The target is a nuclear transport factor 2 family protein from Pseudomonadota. Its binding site combines hydrophobic side chains from strands and loops with helices that carry acidic and nonpolar groups.

Target sequence: MSTEVTNAVQSYFAAIDGRHWDKVLSMMHTPFYLDYSSFGAGPGTDLSPGNVLDEWKLLLPGFDATHHQLSPLIIEENGNTATVRAYVTASHQISAAEGGDLWTVYGSYVLGLRKTDGKWRLSSNVFCFKFMTGNMELPAIAQSRAGSQTSTL

Starting design, a 79-residue helical minibinder: NEYLKKLFKYRFLANKLFVKKQKKIAKEGKIDDLEYQKSVQKEYLKLIKDYLKAIKSGDEKKIEETIEKLDKFIEELKQ

Modelled complex:
Amino acid sequence: MSTEVTNAVQSYFAAIDGRHWDKVLSMMHTPFYLDYSSFGAGPGTDLSPGNVLDEWKLLLPGFDATHHQLSPLIIEENGNTATVRAYVTASHQISAAEGGDLWTVYGSYVLGLRKTDGKWRLSSNVFCFKFMTGNMELPAIAQSRAGSQTSTL
Amino acid sequence: NEYLKKLFKYRFLANKLFVKKQKKIAKEGKIDDLEYQKSVQKEYLKLIKDYLKAIKSGDEKKIEETIEKLDKFIEELKQ
Repeated sequence: MSTEVTNAVQSYFAAIDGRHWDKVLSMMHTPFYLDYSSFGAGPGTDLSPGNVLDEWKLLLPGFDATHHQLSPLIIEENGNTATVRAYVTASHQISAAEGGDLWTVYGSYVLGLRKTDGKWRLSSNVFCFKFMTGNMELPAIAQSRAGSQTSTL
Repeated sequence: NEYLKKLFKYRFLANKLFVKKQKKIAKEGKIDDLEYQKSVQKEYLKLIKDYLKAIKSGDEKKIEETIEKLDKFIEELKQ
């Protein structure tokens, strides 16, 4: 049912923006295919969800806020699999950052989902970068801030 | 543009290497290595700021100099 797929996708990005890492992990299939090559990452590859989150934890918490706004979802459901296509506007905010406090990325997602044990989980994320606006220093500032926060705690 | 694409290539690569270093520090528990890692991340930020400033200036020679420094930083981080 596409309602369940919609809830899975929207809850996944809301959990990421809320830094609810245990919830994000529970919503991911193993393996998880990640492809951000359109945005400068290496080729798409299968990763464990834990390895994906390790990378995100050293970036995303460095922003004061992140906001992944999705378009209405285009859903293709076939038994225990689904493909979701959506536009995304991802805003990243650091209050009072020198040069401006916003960095916004525009693109689209092709998301794969699998239903196992009655639960829909994200199995892949292909990001198709289009353009961005704002303070281009913000990602590096966020990385520096997140690195300063990631002590033994 | 190609320079902005390269900017984010550095971001992904550096982030992956920072994760690797952070895991090693957590496993080994050495506090001096943690402070060193924080200083390395601040150096990365400075190199990125210099790169962006060079792109804004349009000075091709300055841009190449910042790329060389970033490439060297990445190679040292792999060690």

All structures here are models, and their effects on binding are estimates that no experiment has checked. Each mutant is compared with the template, the best design so far. Changes are always in the binder.

## Mutant 1

F12Y and F18L alter helix 1, while K42R and I48S alter helix 2. F12 lies against target Y36, F39, G40 and A41, and I48 against target A140; F18 and K42 contribute little contact. Computed binding goes down sharply, with no reliable pose. Adding hydroxyls at two nonpolar contacts may be costly.

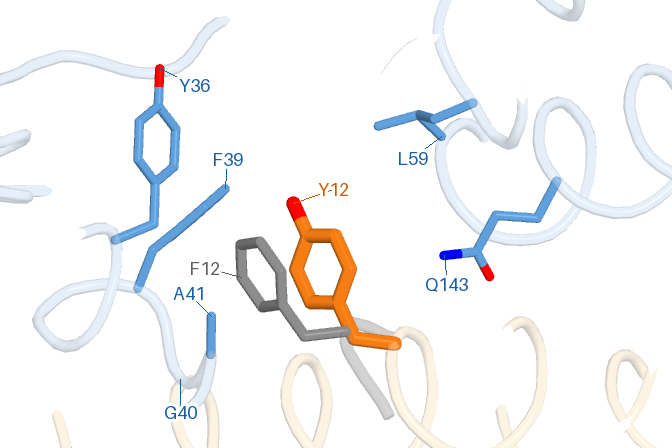
F12Y near target Y36, F39, G40 and A41, with the old side chain gray, the new one orange and the target blue. In every panel, a dashed line is a polar contact in that particular model; the text follows the consensus of the predictions, so the two can differ.

## Mutant 2

K9L replaces a lysine grazing target G40, and F12A removes the neighboring ring. This ranks far worse. L9 now rests on target G40, but A12 loses its hold on that loop, probably because a methyl cannot fill the ring's space.

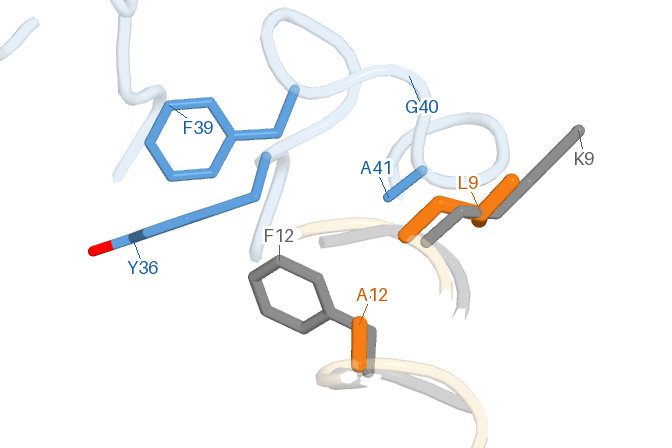
F12A and K9L beside target Y36, F39, G40 and A41.

## Mutant 3

Q22D, K23F, L34Q and K42R come together. Q22 touches target L58 and T150, K23 bonds to target N51 and D54, and L34 meets target S151. The mutant comes out far behind in the prediction, without a dependable pose. Removing a salt bridge while adding negative charge near an acidic helix could explain it.

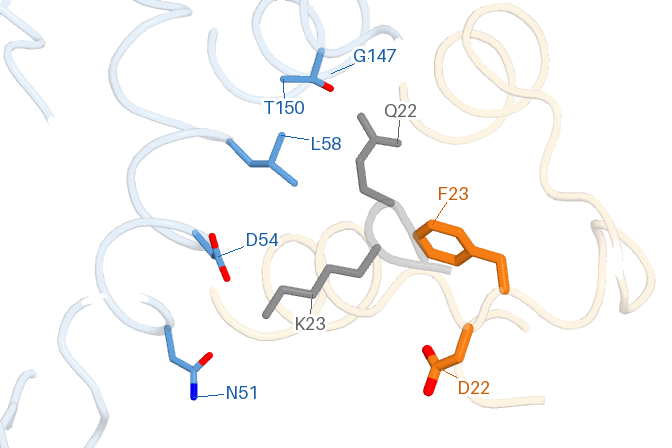
Q22D and K23F, overlaid on the template's pose, near target N51, D54, L58 and T150.

## Mutant 4

Four leucines change: L4I, L7M, L45I and L52F. L4 touches target M132, L7 brushes M136, L45 covers A140 and I141, and L52 meets M136 and E137. Computed binding drops steeply. I45 trades target I141 for S144, and binder R11, Q22 and L34 lose contacts. Altered side-chain shapes may shift the helices.

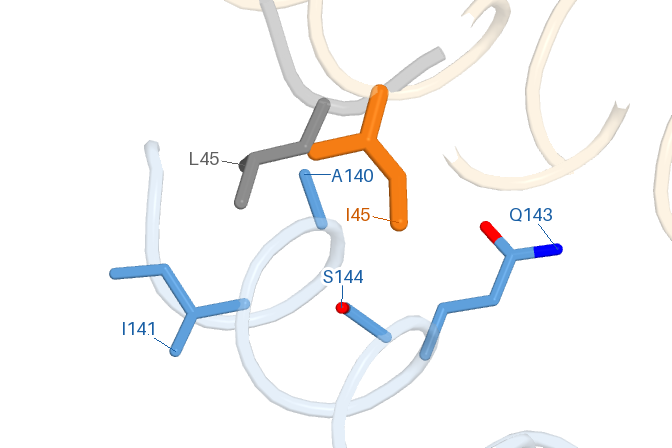
L45I beside target A140, I141 and S144.

## Mutant 5

R11K changes a residue touching target P139 and Q143, and Y44D a ring skimming target A140 and Q143. The pair ranks much worse. K11 hydrogen-bonds to Q143 but leaves P139, and binder I48 loses A140. Aspartate probably suits this nonpolar spot poorly.

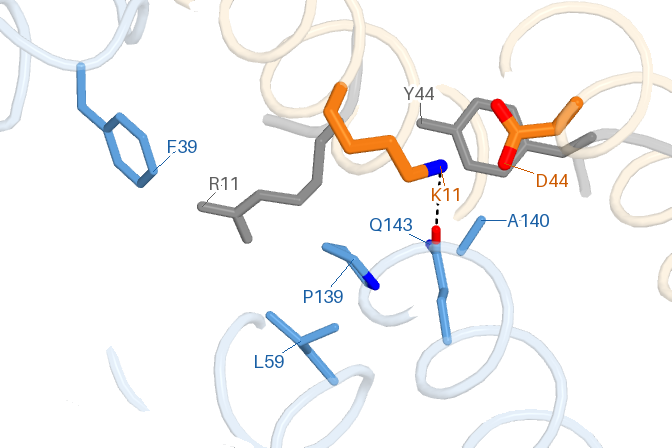
R11K and Y44D near target P139, A140 and Q143.

## Mutant 6

F8M comes with K42L, L45T and L52F. F8 sits among target F39, W103, M132 and P139, while L45 and L52 line the target's 136–141 stretch. Computed binding goes down. M8 loses P139 and F52 loses E137, although T45 hydrogen-bonds to the A140 backbone. The new bond may not repay the lost packing.

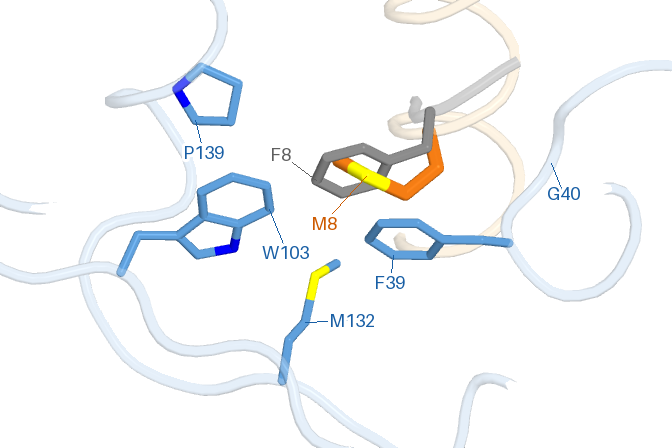
F8M among target F39, W103, M132 and P139.

## Mutant 7

The changes are N15T, F18T, V19K and Y44H. N15 hydrogen-bonds to the backbone of target L58, V19 nestles against target D54, E55 and L58, and both rings make only glancing contact. The mutant falls far behind in the prediction, and its placement is uncertain. Replacing hydrophobic residues with polar ones plausibly weakens packing.

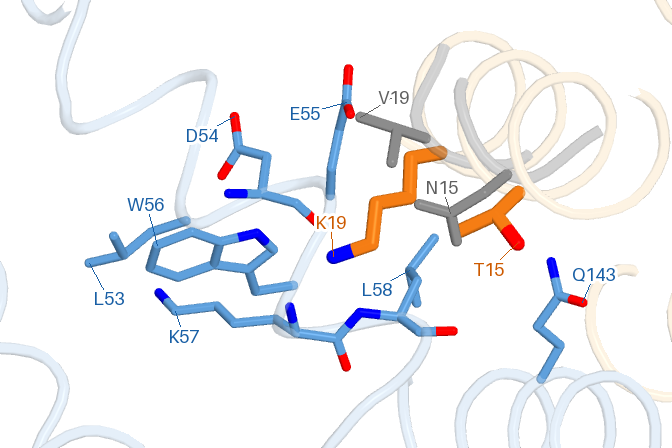
V19K and N15T, overlaid on the template's pose, near target D54, E55 and L58.

## Mutant 8

L34F and L52M change the helix 2 leucines at target S151 and at target M136 and E137. This ranks far worse. F34 makes only faint contact, M52 keeps the same partners, and binder K16 loses its salt bridge to target E55. These shifts hardly account for so large a drop.

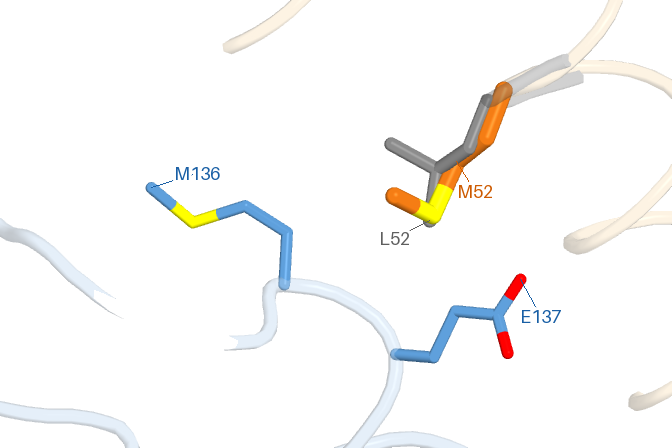
L52M beside target M136 and E137.

## Mutant 9

Q37F changes a position with no steady target contact, and L45I one covering target A140 and I141. Computed binding goes up, so both changes enter the template. I45 keeps both partners and F37 stays off the target. Meanwhile, binder K5 gains target F39 and F129, and L7 takes over target M132 from L4. The benefit may be indirect, through helix seating; L45I also appeared in mutant 4, so neither change can claim it alone.

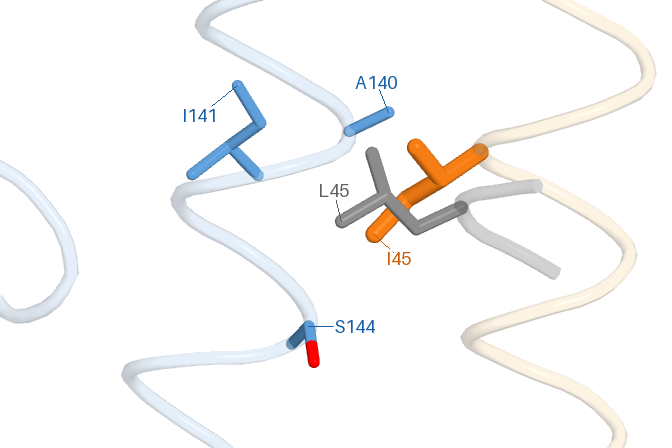
L45I near target A140, I141 and S144.

## Mutant 10

Y44Q replaces a ring now resting on target A140, and K69N sits in helix 3, off the interface. The pair comes out far behind in the prediction. Q44 only brushes target Q143, and binder K5 and L7 lose contacts. The ring may help support both helices.

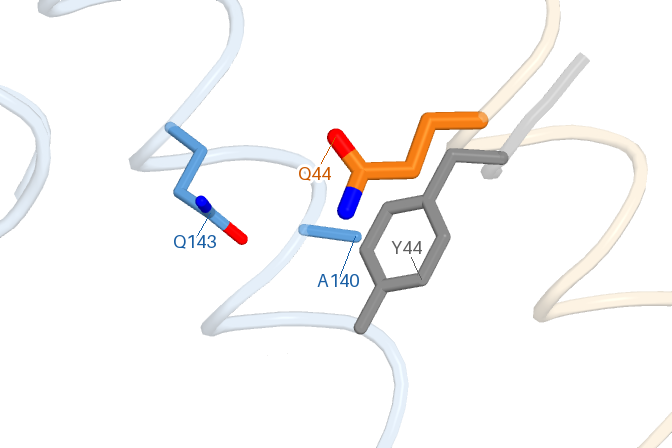
Y44Q near target A140 and Q143.

## Mutant 11

K5V, L7G, F8E and K49H are combined. K5 touches target F39 and F129, L7 the methionines M132 and M136, and K49 E137; F8 fills the hydrophobic patch around target W103. Computed binding goes down heavily, and no convincing pose emerges. Burying a carboxylate is probably expensive, and glycine tends to destabilize helices.

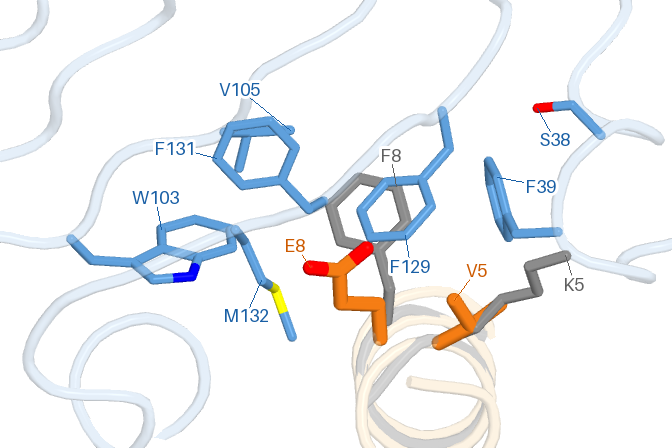
F8E and K5V, overlaid on the template's pose, near target F39, W103, F129 and M132.

## Mutant 12

L4Q, F8M, R11Y and N15L run along one face of helix 1. L4 grazes target M132, F8 occupies the hydrophobic patch, R11 touches target L59, W103, P139 and Q143, and N15 bonds to the backbone of target E55 and L58. The mutant ranks better and becomes the template.

Q4 hydrogen-bonds to the target's M132 backbone, and M8 covers target F39, F129 and M132. Y11 lies on target W103, M132 and P139 and bonds to the M136 backbone, while L15 packs against target E55, L58, L59 and Q143. Flexible methionine may make room for tyrosine, a partner it lacked in mutant 6, but no change is tested alone.

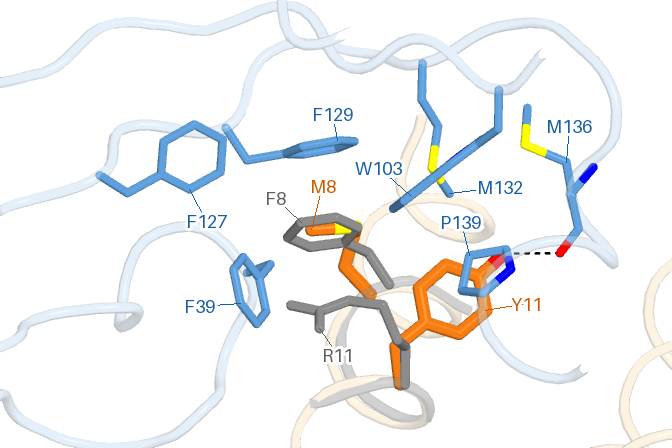
F8M and R11Y among target F39, W103, F129, M132, M136 and P139.

## Mutant 13

Y44Q, at target A140, now accompanies Q79N at the binder's free end. Computed binding goes down. Q44 keeps A140 and hydrogen-bonds to target Q143, but binder Y11 leaves target W103 and M132 for A140. The tyrosine at 44 may hold Y11 in place.

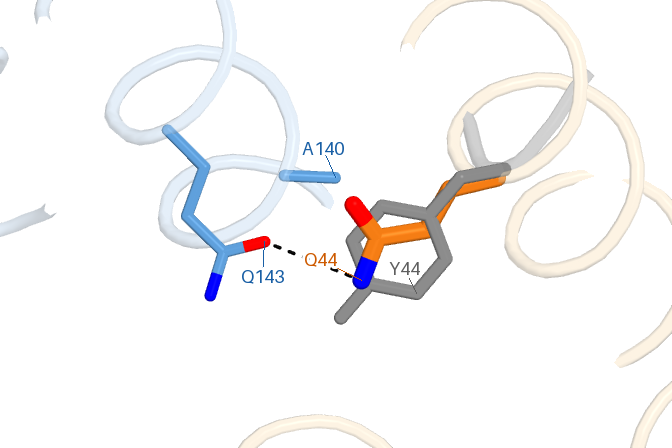
Y44Q beside target A140 and Q143.

## Mutant 14

Here K9E, F12L, A14V and Y44V are combined. K9 and F12 contact the target's 36–41 loop, A14 skims target Q143, and Y44 covers target A140. This ranks worse. L12 keeps target Y36 and F39 but loses A41, V44 scarcely reaches A140, and Y11 shifts as before. Smaller side chains seem to be incomplete substitutes for these rings.

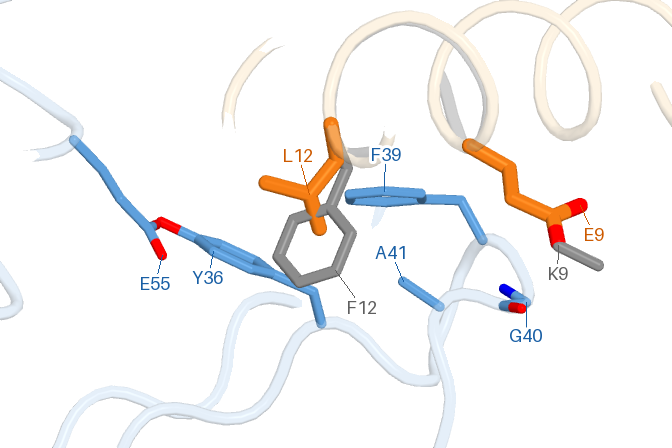
F12L and K9E near target Y36, F39, G40 and A41.

## Mutant 15

Y44Q again replaces the ring on target A140, this time with K62L in helix 3, which has no steady target contact. It comes out behind in the prediction, with the same contact shifts as mutant 13. Three losses with different off-interface partners point to Y44Q as the likely cause.

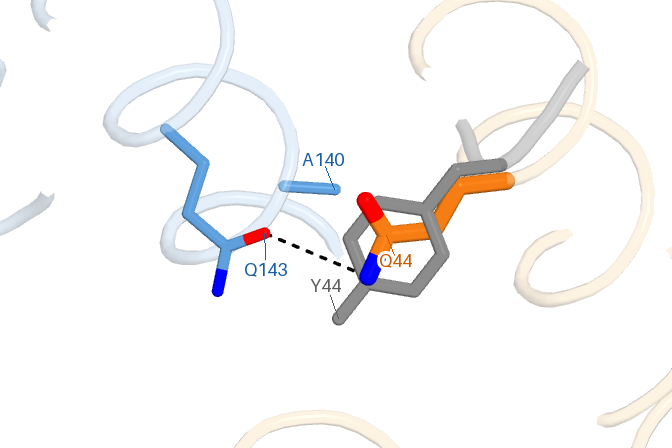
Y44Q with target A140 and Q143.

## Mutant 16

K5E, K9R, L15A and Q22E all lie in helix 1. K5 touches target F39 and F129, K9 touches G40, L15 sits against L58 and L59, and Q22 grazes L58. Computed binding goes down. R9 and E22 gain hydrogen bonds to target G40 and T150, and E5 keeps its partners, but A15 barely reaches the target. Lost leucine packing probably outweighs the new bonds.

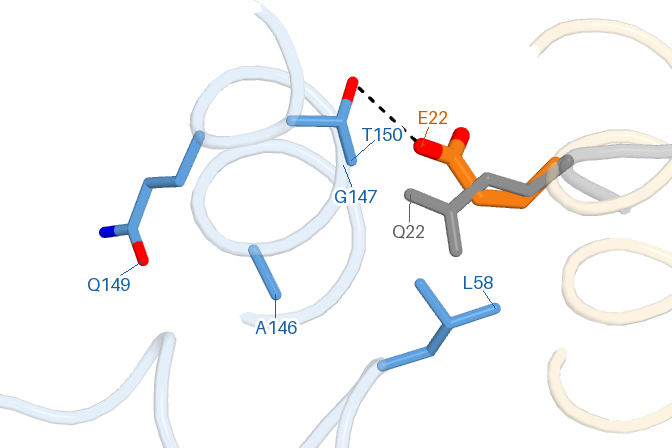
Q22E near target L58, G147 and T150.

## The best design

Mutant 12 is best overall, carrying L4Q, F8M, R11Y, N15L, Q37F and L45I. It ranks far better than the start, and its interface is predicted with confidence.

Final sequence: NEYQKKLMKYYFLALKLFVKKQKKIAKEGKIDDLEYFKSVQKEYIKLIKDYLKAIKSGDEKKIEETIEKLDKFIEELKQ

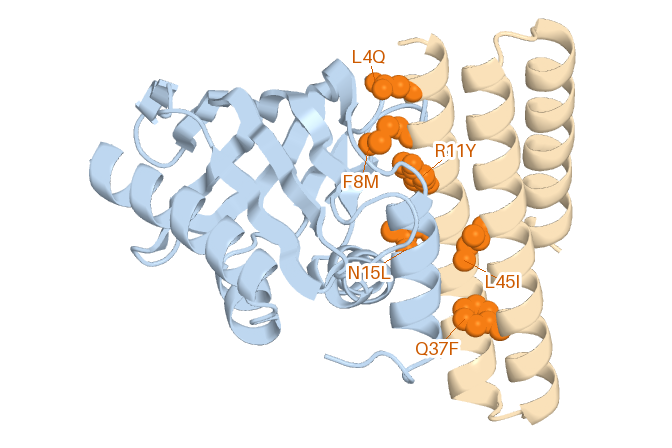
The final complex, with the target pale blue, the binder pale orange and changed side chains as orange spheres.

The predictions favor a largely hydrophobic face on helix 1: methionine at 8 paired with tyrosine at 11 over target F39, W103, M132 and P139, phenylalanine at 12 on the Y36 loop, and leucine at 15 and valine at 19 by target L58. Polar groups fit at the edges, where binder Q4 reaches the target's M132 backbone and K16 and K23 pair with target E55 and D54. On helix 2, they favor tyrosine at 44 and isoleucine at 45 over target A140, with leucine at 52 by target M136.

Since changes always came in groups, these preferences are inferences. The models argue against charge at 8, shrinking 12, 15 or 44, swapping out L52, and giving up packing for an extra hydrogen bond.